# Shaping a minibinder for a YbaB/EbfC family protein

Our target is a YbaB/EbfC family DNA-binding protein from Nocardiopsis.

Target sequence: MERSLEQLRQTQERLAEASANLESVTAEAVSKDRMLSVTVNARGEIAELRFHTDKYRMMAPAELASAIVEVVERARRDVARQVSDAMGGLIPGDSAAREQAVAGDPTALLEELGLGKVHPPT

Starting binder: SIIFMAYLTVIVAAIFQAYKILKKSPPEERKKVLAKLKKQLVKIIDDLGESPLLSEDEKEYIRGISSKIENMNEKEEEEVLDKLDKILS

Modelled complex:
């Protein structure tokens, strides 16, 4: 009993350490033609957008916008993967509990339990 | 946000683990064990809800989870446990 309770307490300590490491997570994505790159930070925000060539001057505005959106989406997926990897070793519980928590939609589960709001932040 | 969803997954996993610890407890000790588990969950959730990596709306959502757990009466506890029993059975 006390060892099981201690396991949950240790999760708190590991999360504090993981939170500090997550602050430094970033990802860079480069367009396929390498003309632009985007760096995204741990919150999923664009930290930097760089043009590496003058090709953007010859692109239609809609074409350029689509290229930027595509690169941003790839950088955000990369950050999501890095965060998932960093948090995966810290998710508490035995393998069954962990698998159920990871497989589910956490906002839907929290709402079902009566612990979440109907409209979570976006 | 990416970080927010990861934090919510950790919260759900902690709740699931707390439920499993409670169910393994002798029936005569469950009230005491539940009180300890609620305190541990509140501490975990509060720490996550203070993270500078979250927006103020995301922090408020997480603090709301902590507040609900901390302030649950016995009827609300039973309702949550019944729902967990269905999810995890």
């Amino acid at each position: 009993m006390e060892r099981s309770l201690e396991q949950l307490r240790q999760t708190q300590e590991r999360l504090a350490e993981a939170s500090a490491n997550l602050e430094s997570v970033t990802a860079e994505a480069v367009s396929k033609d390498r003309m632009l790159s985007v760096t995204v930070n741990a919150r999923g925000e664009i930290a930097e957008l760089r043009f590496h060539t003058d090709k953007y001057r010859m692109m239609a505005p809609a074409e350029l916008a689509s290229a930027i959106v595509e690169v941003v989406e790839r950088a955000r997926r990369d950050v999501a993967r890095q965060v998932s990897d960093a948090m995966g070793g810290l998710i508490p519980g035995d393998s069954a509990a962990r698998e159920q928590a990871v497989a589910g939609d956490p906002t839907a589960l929290l709402e079902e339990l009566g612990l979440g709001k109907v409209h979570p932040p976006t | 946000s990416i970080i927010f969803m990861a934090y919510l997954t950790v919260i759900v996993a902690a709740i699931f683990q707390a439920y499993k610890i409670l169910k393994k407890s002798p029936p005569e000790e469950r009230k005491k064990v539940l009180a300890k588990l609620k305190k541990q969950l509140v501490k975990i959730i509060d720490d996550l809800g203070e993270s500078p990596l979250l927006s103020e709306d995301e922090k408020e959502y997480i603090r709301g989870i902590s507040s609900k757990i901390e302030n649950m009466n016995e009827k609300e506890e039973e309702e949550v446990l019944d729902k967990l029993d269905k999810i995890l059975s």

Every structure and outcome we discuss is a computed prediction, not a measurement.

## Round 1

We try Lys36His, Pro52Tyr, Ile65Val and Val80Leu, and predicted binding holds steady. In a binder loop, Tyr52 trades a backbone hydrogen bond with target Arg43 for a hydrogen bond to target Glu23. Val65 still meets target Leu110 and Leu115, Leu80 settles against target Leu113, and His36 makes no lasting contact. Gains and losses may cancel, and we keep the starting design.

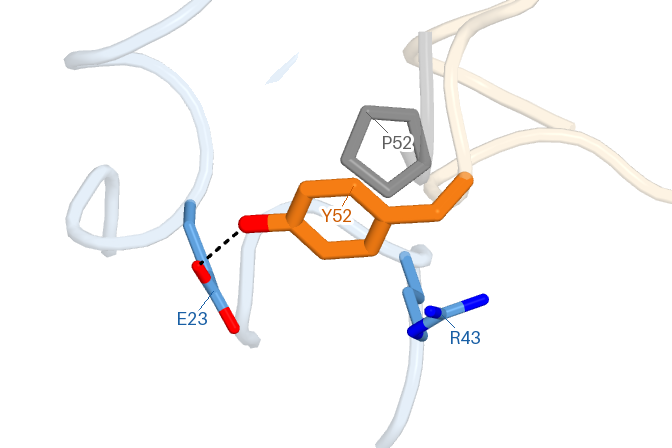
Pro52Tyr beside target Glu23 and Arg43, with the old side chain gray, the new one orange and target residues blue. Throughout, dashed lines are the polar contacts of just the one model drawn; only those that persist from model to model count as bonds in the text.

## Round 2

Next come Ile2Met, Ala6Met, Val10Ile and Leu48Met: a far better binder, by prediction. On the binder's first helix, Ala6 and Val10 only graze the target, whereas Met6 rests on its Met87 and Ile10 on its Ile91. Met2 adds target Ser84, and Met48 retains target Leu15. Larger nonpolar side chains plausibly fill space along this greasy surface, though we cannot credit any one substitution. All four carry forward.

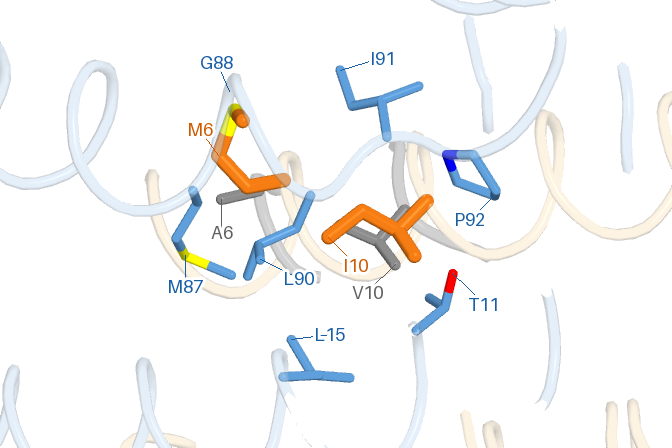
Val10Ile and Ala6Met, with target residues including Met87, Leu90 and Ile91.

## Round 3

Now take Phe4Leu, Leu8Phe, Ile11Val and Tyr61Arg, which together are expected to weaken binding. Leu4 lets go of target Pro121. On the binder's third helix, Arg61 touches target His119 in place of Gly116, Lys117, Pro120 and Pro121. Binder positions 8 and 11 keep their partners. Aromatic rings sit well against prolines, so I suspect the lost rings matter. We stay with the round 2 design.

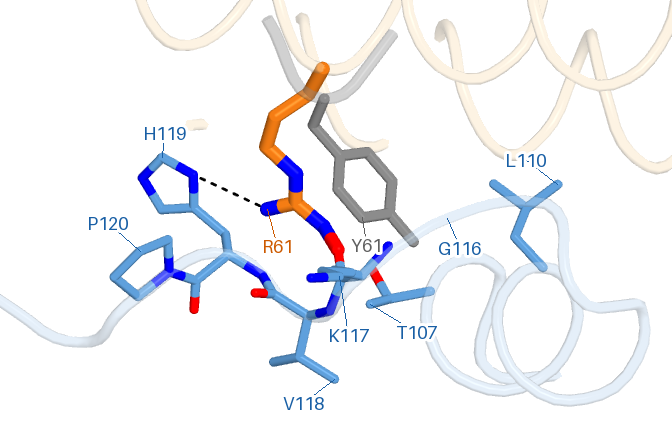
Tyr61Arg near the target stretch from Gly116 to Pro120.

## Round 4

With Phe4Arg and Ile44Lys, the binder is predicted to fall far short of the best design so far. Arg4 loses target Pro121, and Lys44, on the binder's second helix, keeps target Gln12 but loses target Leu8. Both substitutions put a charge where a hydrophobic side chain was packed, which probably costs more than it returns. We keep neither.

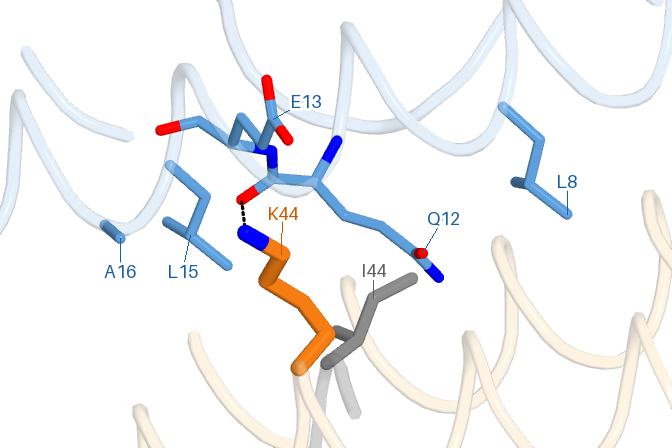
Ile44Lys with target Leu8, Gln12 and Leu15.

## Round 5

For Ile44Ser and Pro52Asn, computed binding deteriorates relative to the best design so far. In the binder loop, Asn52 gains hydrogen bonds with target Glu23 and Arg43. But little Ser44 no longer reaches target Leu8, and binder Gln40 and Asp47 lose their hydrogen bonds to target Gln12. Looser packing along the second helix may outweigh the loop's gains, and the pair is dropped.

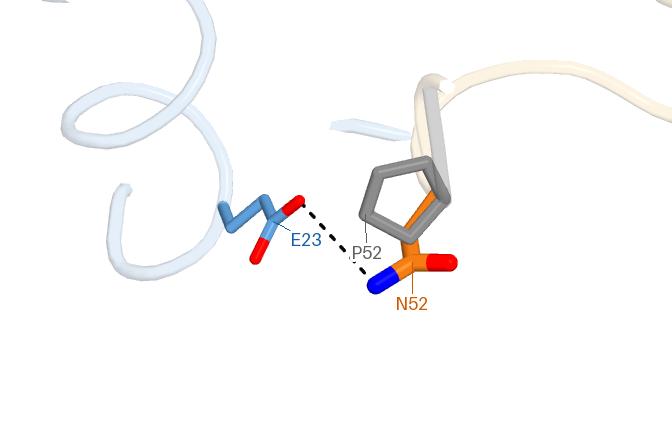
Pro52Asn next to target Glu23.

## Round 6

We try Ile21Thr, Met48Leu, Lys83Glu and Leu84Gln, and modelled binding drops sharply. On the binder's fourth helix, Lys83 donates a hydrogen bond to the backbone of target Glu112; Glu83 instead brings two negative charges together. Gln84 sets a polar group against target Leu113, and Leu48 slips off target Leu15, although Thr21 adds target Leu5. Repulsion and poorer hydrophobic packing could both contribute. Nothing carries forward.

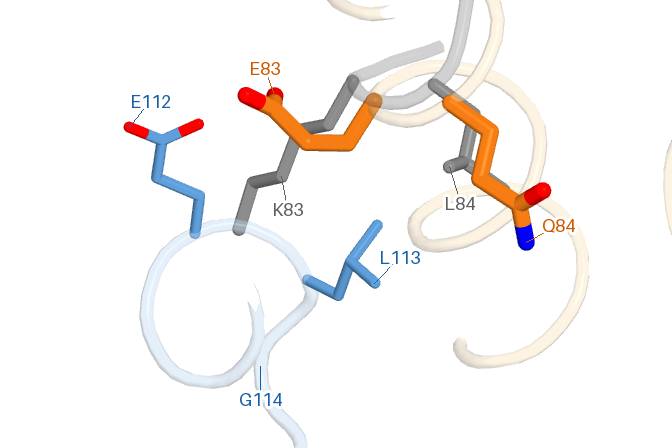
Lys83Glu and Leu84Gln with target Glu112, Leu113 and Gly114.

## Round 7

Next are Met6Ile, Lys39Arg, Met48Leu and Asp57Glu: a worse binder, by prediction. Ile6 still touches target Met87, Glu57 leans on target Pro121, and position 39 remains out of contact. Leu48 again loses target Leu15, as does binder Tyr7. Leucine at 48 did reach that residue in the starting design, so any advantage of methionine may depend on its surroundings. We retain both methionines and discard the set.

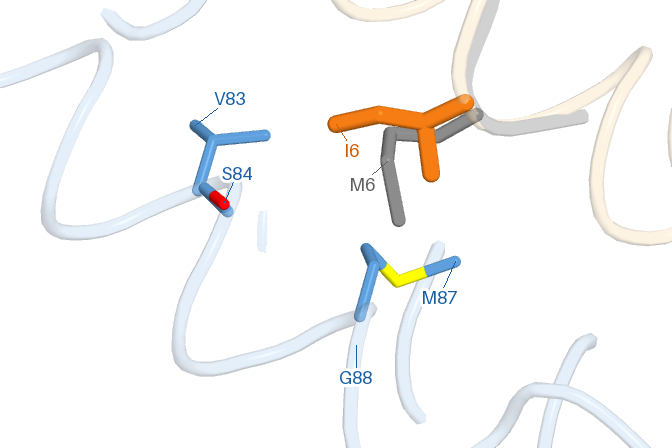
Met6Ile with target Val83, Ser84, Met87 and Gly88.

## Round 8

The expectation for Ala14Met with Glu58Val is weaker binding. Met14, on the binder's first helix, presses against target Leu8 and Pro92, which alanine only brushes, while Val58 keeps target Pro121. Elsewhere, binder Gln40 loses its contact with target Arg9 and its hydrogen bond to target Gln12. The contacts offer no clear explanation, and the round 2 design stands.

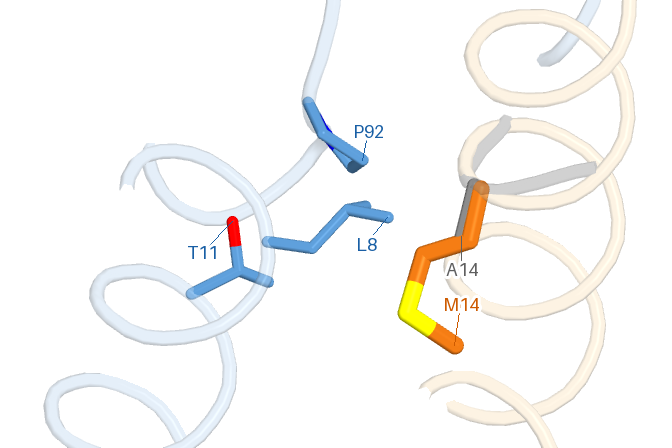
Ala14Met among target Leu8, Thr11 and Pro92.

## Round 9

We assess Glu28Gly and Asp47Thr, and the binder is predicted to outperform the best design so far. Both lie on its second helix, but only position 47 contacts the target. Aspartate there hydrogen-bonds to target Gln12; threonine instead lies against target Leu15 and Ala16. Its methyl group and lack of charge plausibly suit that nonpolar patch, though Gly28 could contribute indirectly.

Notice that binder Gln40 loses its bond to target Gln12 here too, so that loss alone is a poor explanation for earlier setbacks. Both substitutions carry forward.

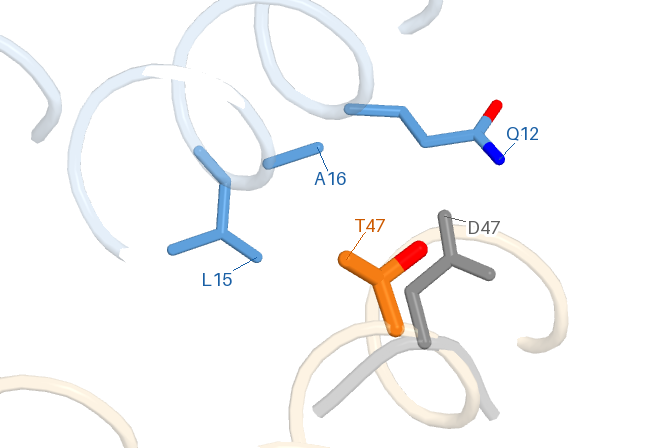
Asp47Thr with target Gln12, Leu15 and Ala16.

## Round 10

With Ala13Thr and Lys83Glu, predicted binding declines from our new baseline. On the binder's first helix, Thr13 exchanges target Pro92 for Ile91 and Ala101, while binder Ile10 loses target Ile91. Glu83 again sits near the negative charge of target Glu112. Crowding, repulsion or both may be responsible, and we keep the round 9 design.

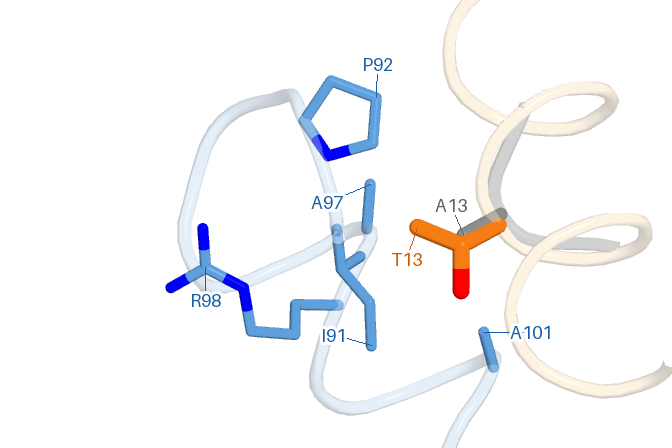
Ala13Thr with target residues including Ile91, Pro92 and Ala101.

## Round 11

We try Gln40Glu and Ile44Leu, and computed binding stays about level. Glu40 forms a salt bridge with target Arg9, and Leu44 picks up target Leu15, but both give up target Leu8. Compare lysine and serine at 44, which also lost that contact: staying hydrophobic may matter more than keeping one particular partner. Neither substitution is adopted.

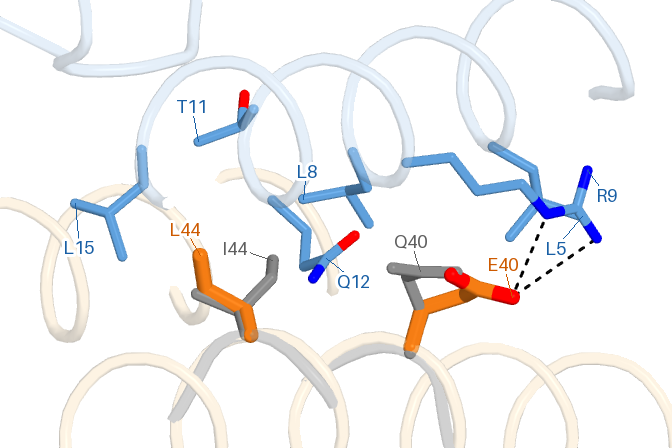
Ile44Leu and Gln40Glu facing target Leu8, Arg9, Gln12 and Leu15.

## Round 12

Here are Gln17Leu, Ile21Trp, Ile65Trp and Lys83Met: a poorer binder, as modelled. Leu17 adds target Ser4 and Gln7, Trp21 adds target Arg3, and Met83 touches target Glu112 without the hydrogen bond. On the binder's third helix, Trp65 shifts from target Leu115 to Leu110 and Val118, and its neighbours Tyr61 and Ile69 lose contacts with the target's tail. Perhaps the bulky ring displaces that tail. We set all four aside.

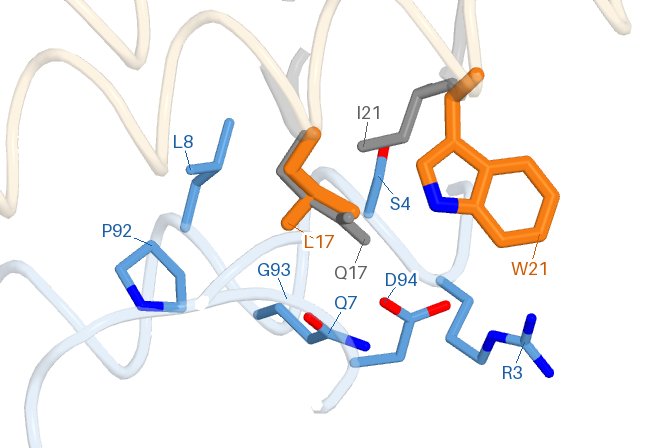
Gln17Leu and Ile21Trp near target Arg3, Ser4, Gln7, Leu8 and Gly93.

## Round 13

Together, Gln40Glu, Ile65Val, Val80Leu and Leu84Ala are expected to leave binding about unchanged. Glu40 again pairs with target Arg9, and Val65 holds on to target Leu115. On the binder's fourth helix, Ala84 largely withdraws from target Leu113 as Leu80 moves in, so one may compensate for the other. The round 9 design remains in place.

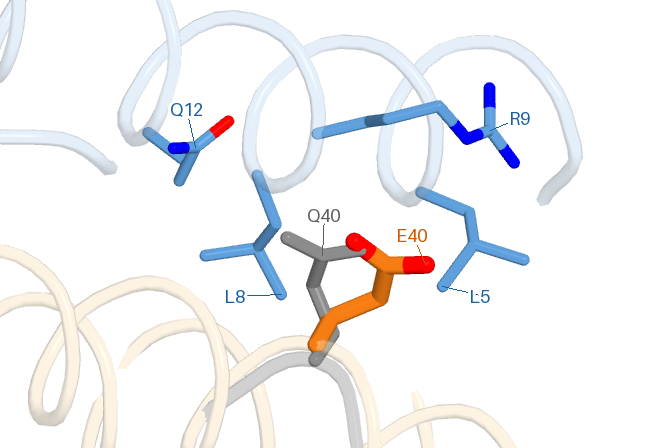
Gln40Glu with target Leu5, Leu8, Arg9 and Gln12.

## Round 14

We assess Val12Phe, Ala13Arg, Pro52Ala and Leu53Thr, and predicted binding falls far below the best design so far. Binder Val12 nestles among target Ala101, Pro106, Leu109 and Leu110; phenylalanine keeps only Leu109 of these and adds Leu113. Arg13 gains hydrogen bonds to the target backbone, yet binder Thr9, Ile10 and Phe16 all lose contacts. In the loop, Ala52 keeps target Glu23, while Thr53 loses target Ser19 and Arg43. My reading is that oversized residues unseat the first helix, although the loop may share the blame. None is kept.

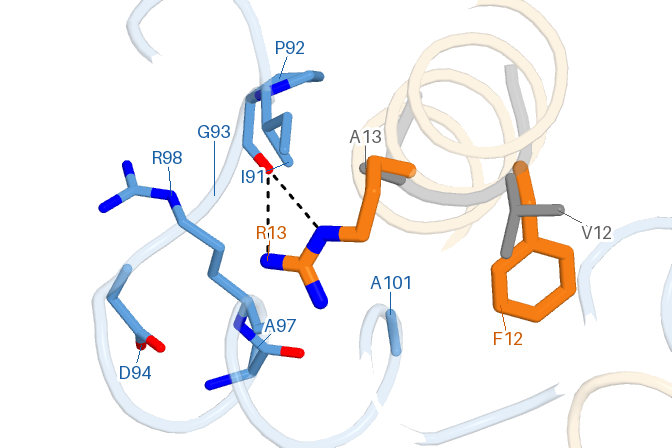
Ala13Arg and Val12Phe with target Ile91, Pro92, Ala97, Arg98 and Ala101.

## Round 15

For Phe4Tyr, Leu53Gln, Tyr61Met and Lys83Met, modelled binding worsens. Even tyrosine at binder position 4 fails to hold target Pro121, and Met61 leaves the target's prolines for Val118 and His119. Gln53 hydrogen-bonds to target Ser19, but binder Tyr7 loses its own bond there, and Met83 cannot supply lysine's bond to target Glu112. As in round 3, lost packing against proline is a reasonable suspect. We pass over this set.

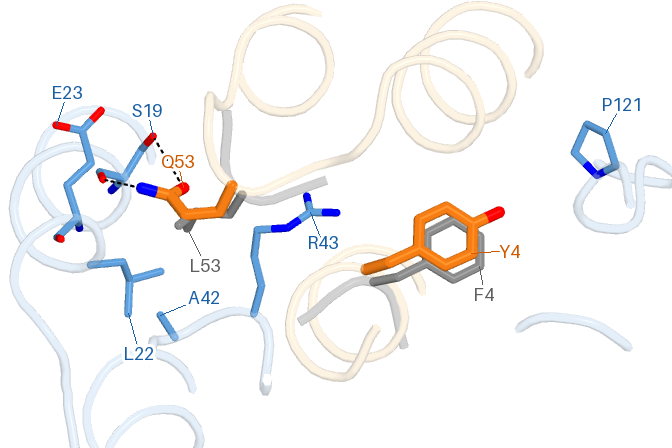
Leu53Gln and Phe4Tyr with target Ser19, Leu22, Arg43 and Pro121.

## Round 16

We try Thr9Phe, Ala13Leu, Ile21Leu and Ser25Asp, and predicted binding drops steeply. Leu21 keeps target Ser4, and Asp25 gives up only a glancing touch on target Met1. Phe9 and Leu13 both spread onto more of the target, including Ala101. Meanwhile, binder Leu8, Ile10 and Val12 lose target Leu110, Ile91 and Ala101, respectively. Added bulk seems to disturb the existing fit, and we adopt none of it.

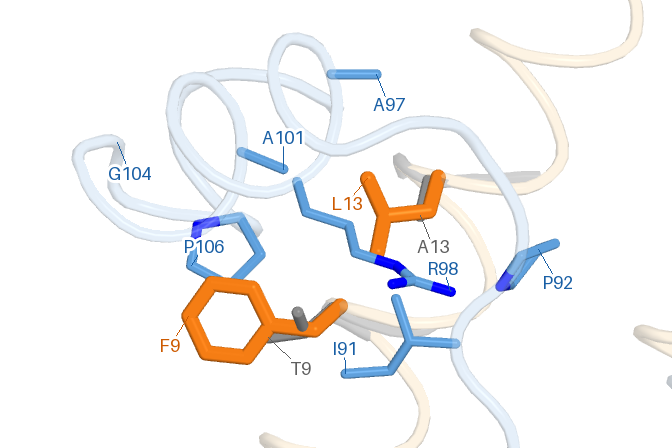
Ala13Leu and Thr9Phe near target Ile91, Pro92, Ala101 and Pro106.

## Round 17

Now Gln40Glu with Val80Phe: a roughly neutral change, by prediction. Glu40 makes its salt bridge to target Arg9, and Phe80 reaches target Leu113 and Leu115, where valine only skims Leu113. Binder Lys83 loses its hydrogen bond to target Glu112. Charged groups must shed some water to pair, which may be why this salt bridge never accompanies a gain. The best design so far is unchanged.

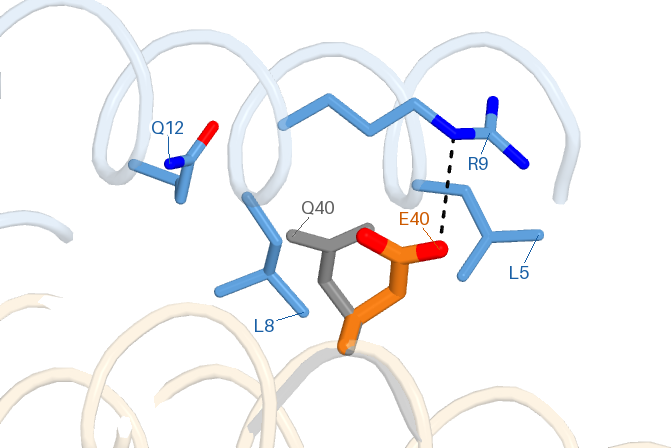
Gln40Glu alongside target Leu5, Leu8, Arg9 and Gln12.

## What this target wants

The overall best is the round 9 design, carrying Ile2Met, Ala6Met, Val10Ile, Glu28Gly, Asp47Thr and Leu48Met. It is predicted to bind far better than the start, with a confidently modelled interface.

Final sequence: SMIFMMYLTIIVAAIFQAYKILKKSPPGERKKVLAKLKKQLVKIIDTMGESPLLSEDEKEYIRGISSKIENMNEKEEEEVLDKLDKILS

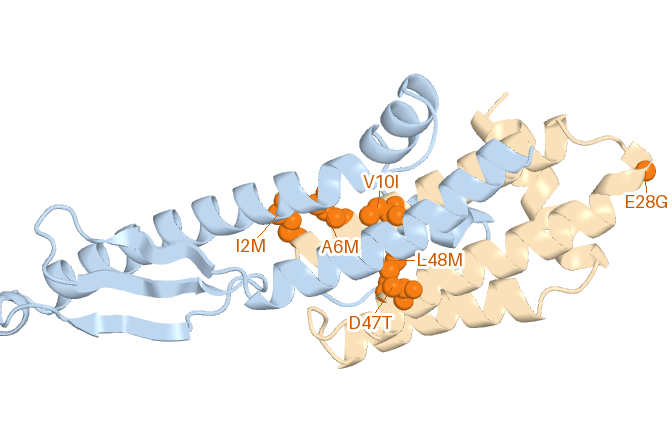
The whole final complex, with the target pale blue, the binder pale orange and side chains that differ from the start as orange spheres.

So what should you take away? Substitutions came in groups, so lessons about single positions are inferences. The predictions favor substantial nonpolar side chains at binder positions 2, 6 and 10, along the target surface from Ala80 to Ile91. Nearby, they favor compact residues: Thr9, Val12 and especially Ala13, where every enlargement accompanies a decline and costs binder Ile10 its contact with target Ile91.

On the binder's second helix, they favor a hydrophobic residue at 44, with Thr47 and Met48 against target Leu15. For the target's tail, they favor keeping binder Phe4 and Tyr61 against Pro121, and a modest aliphatic residue at 65 against Leu115. The hydrogen bond from binder Lys83 appears dispensable, but a negative charge there, beside target Glu112, looks unwelcome.

Finally, the predictions argue against polar or charged residues at binder position 44, and against bulk that wins new contacts by taking them from its neighbours.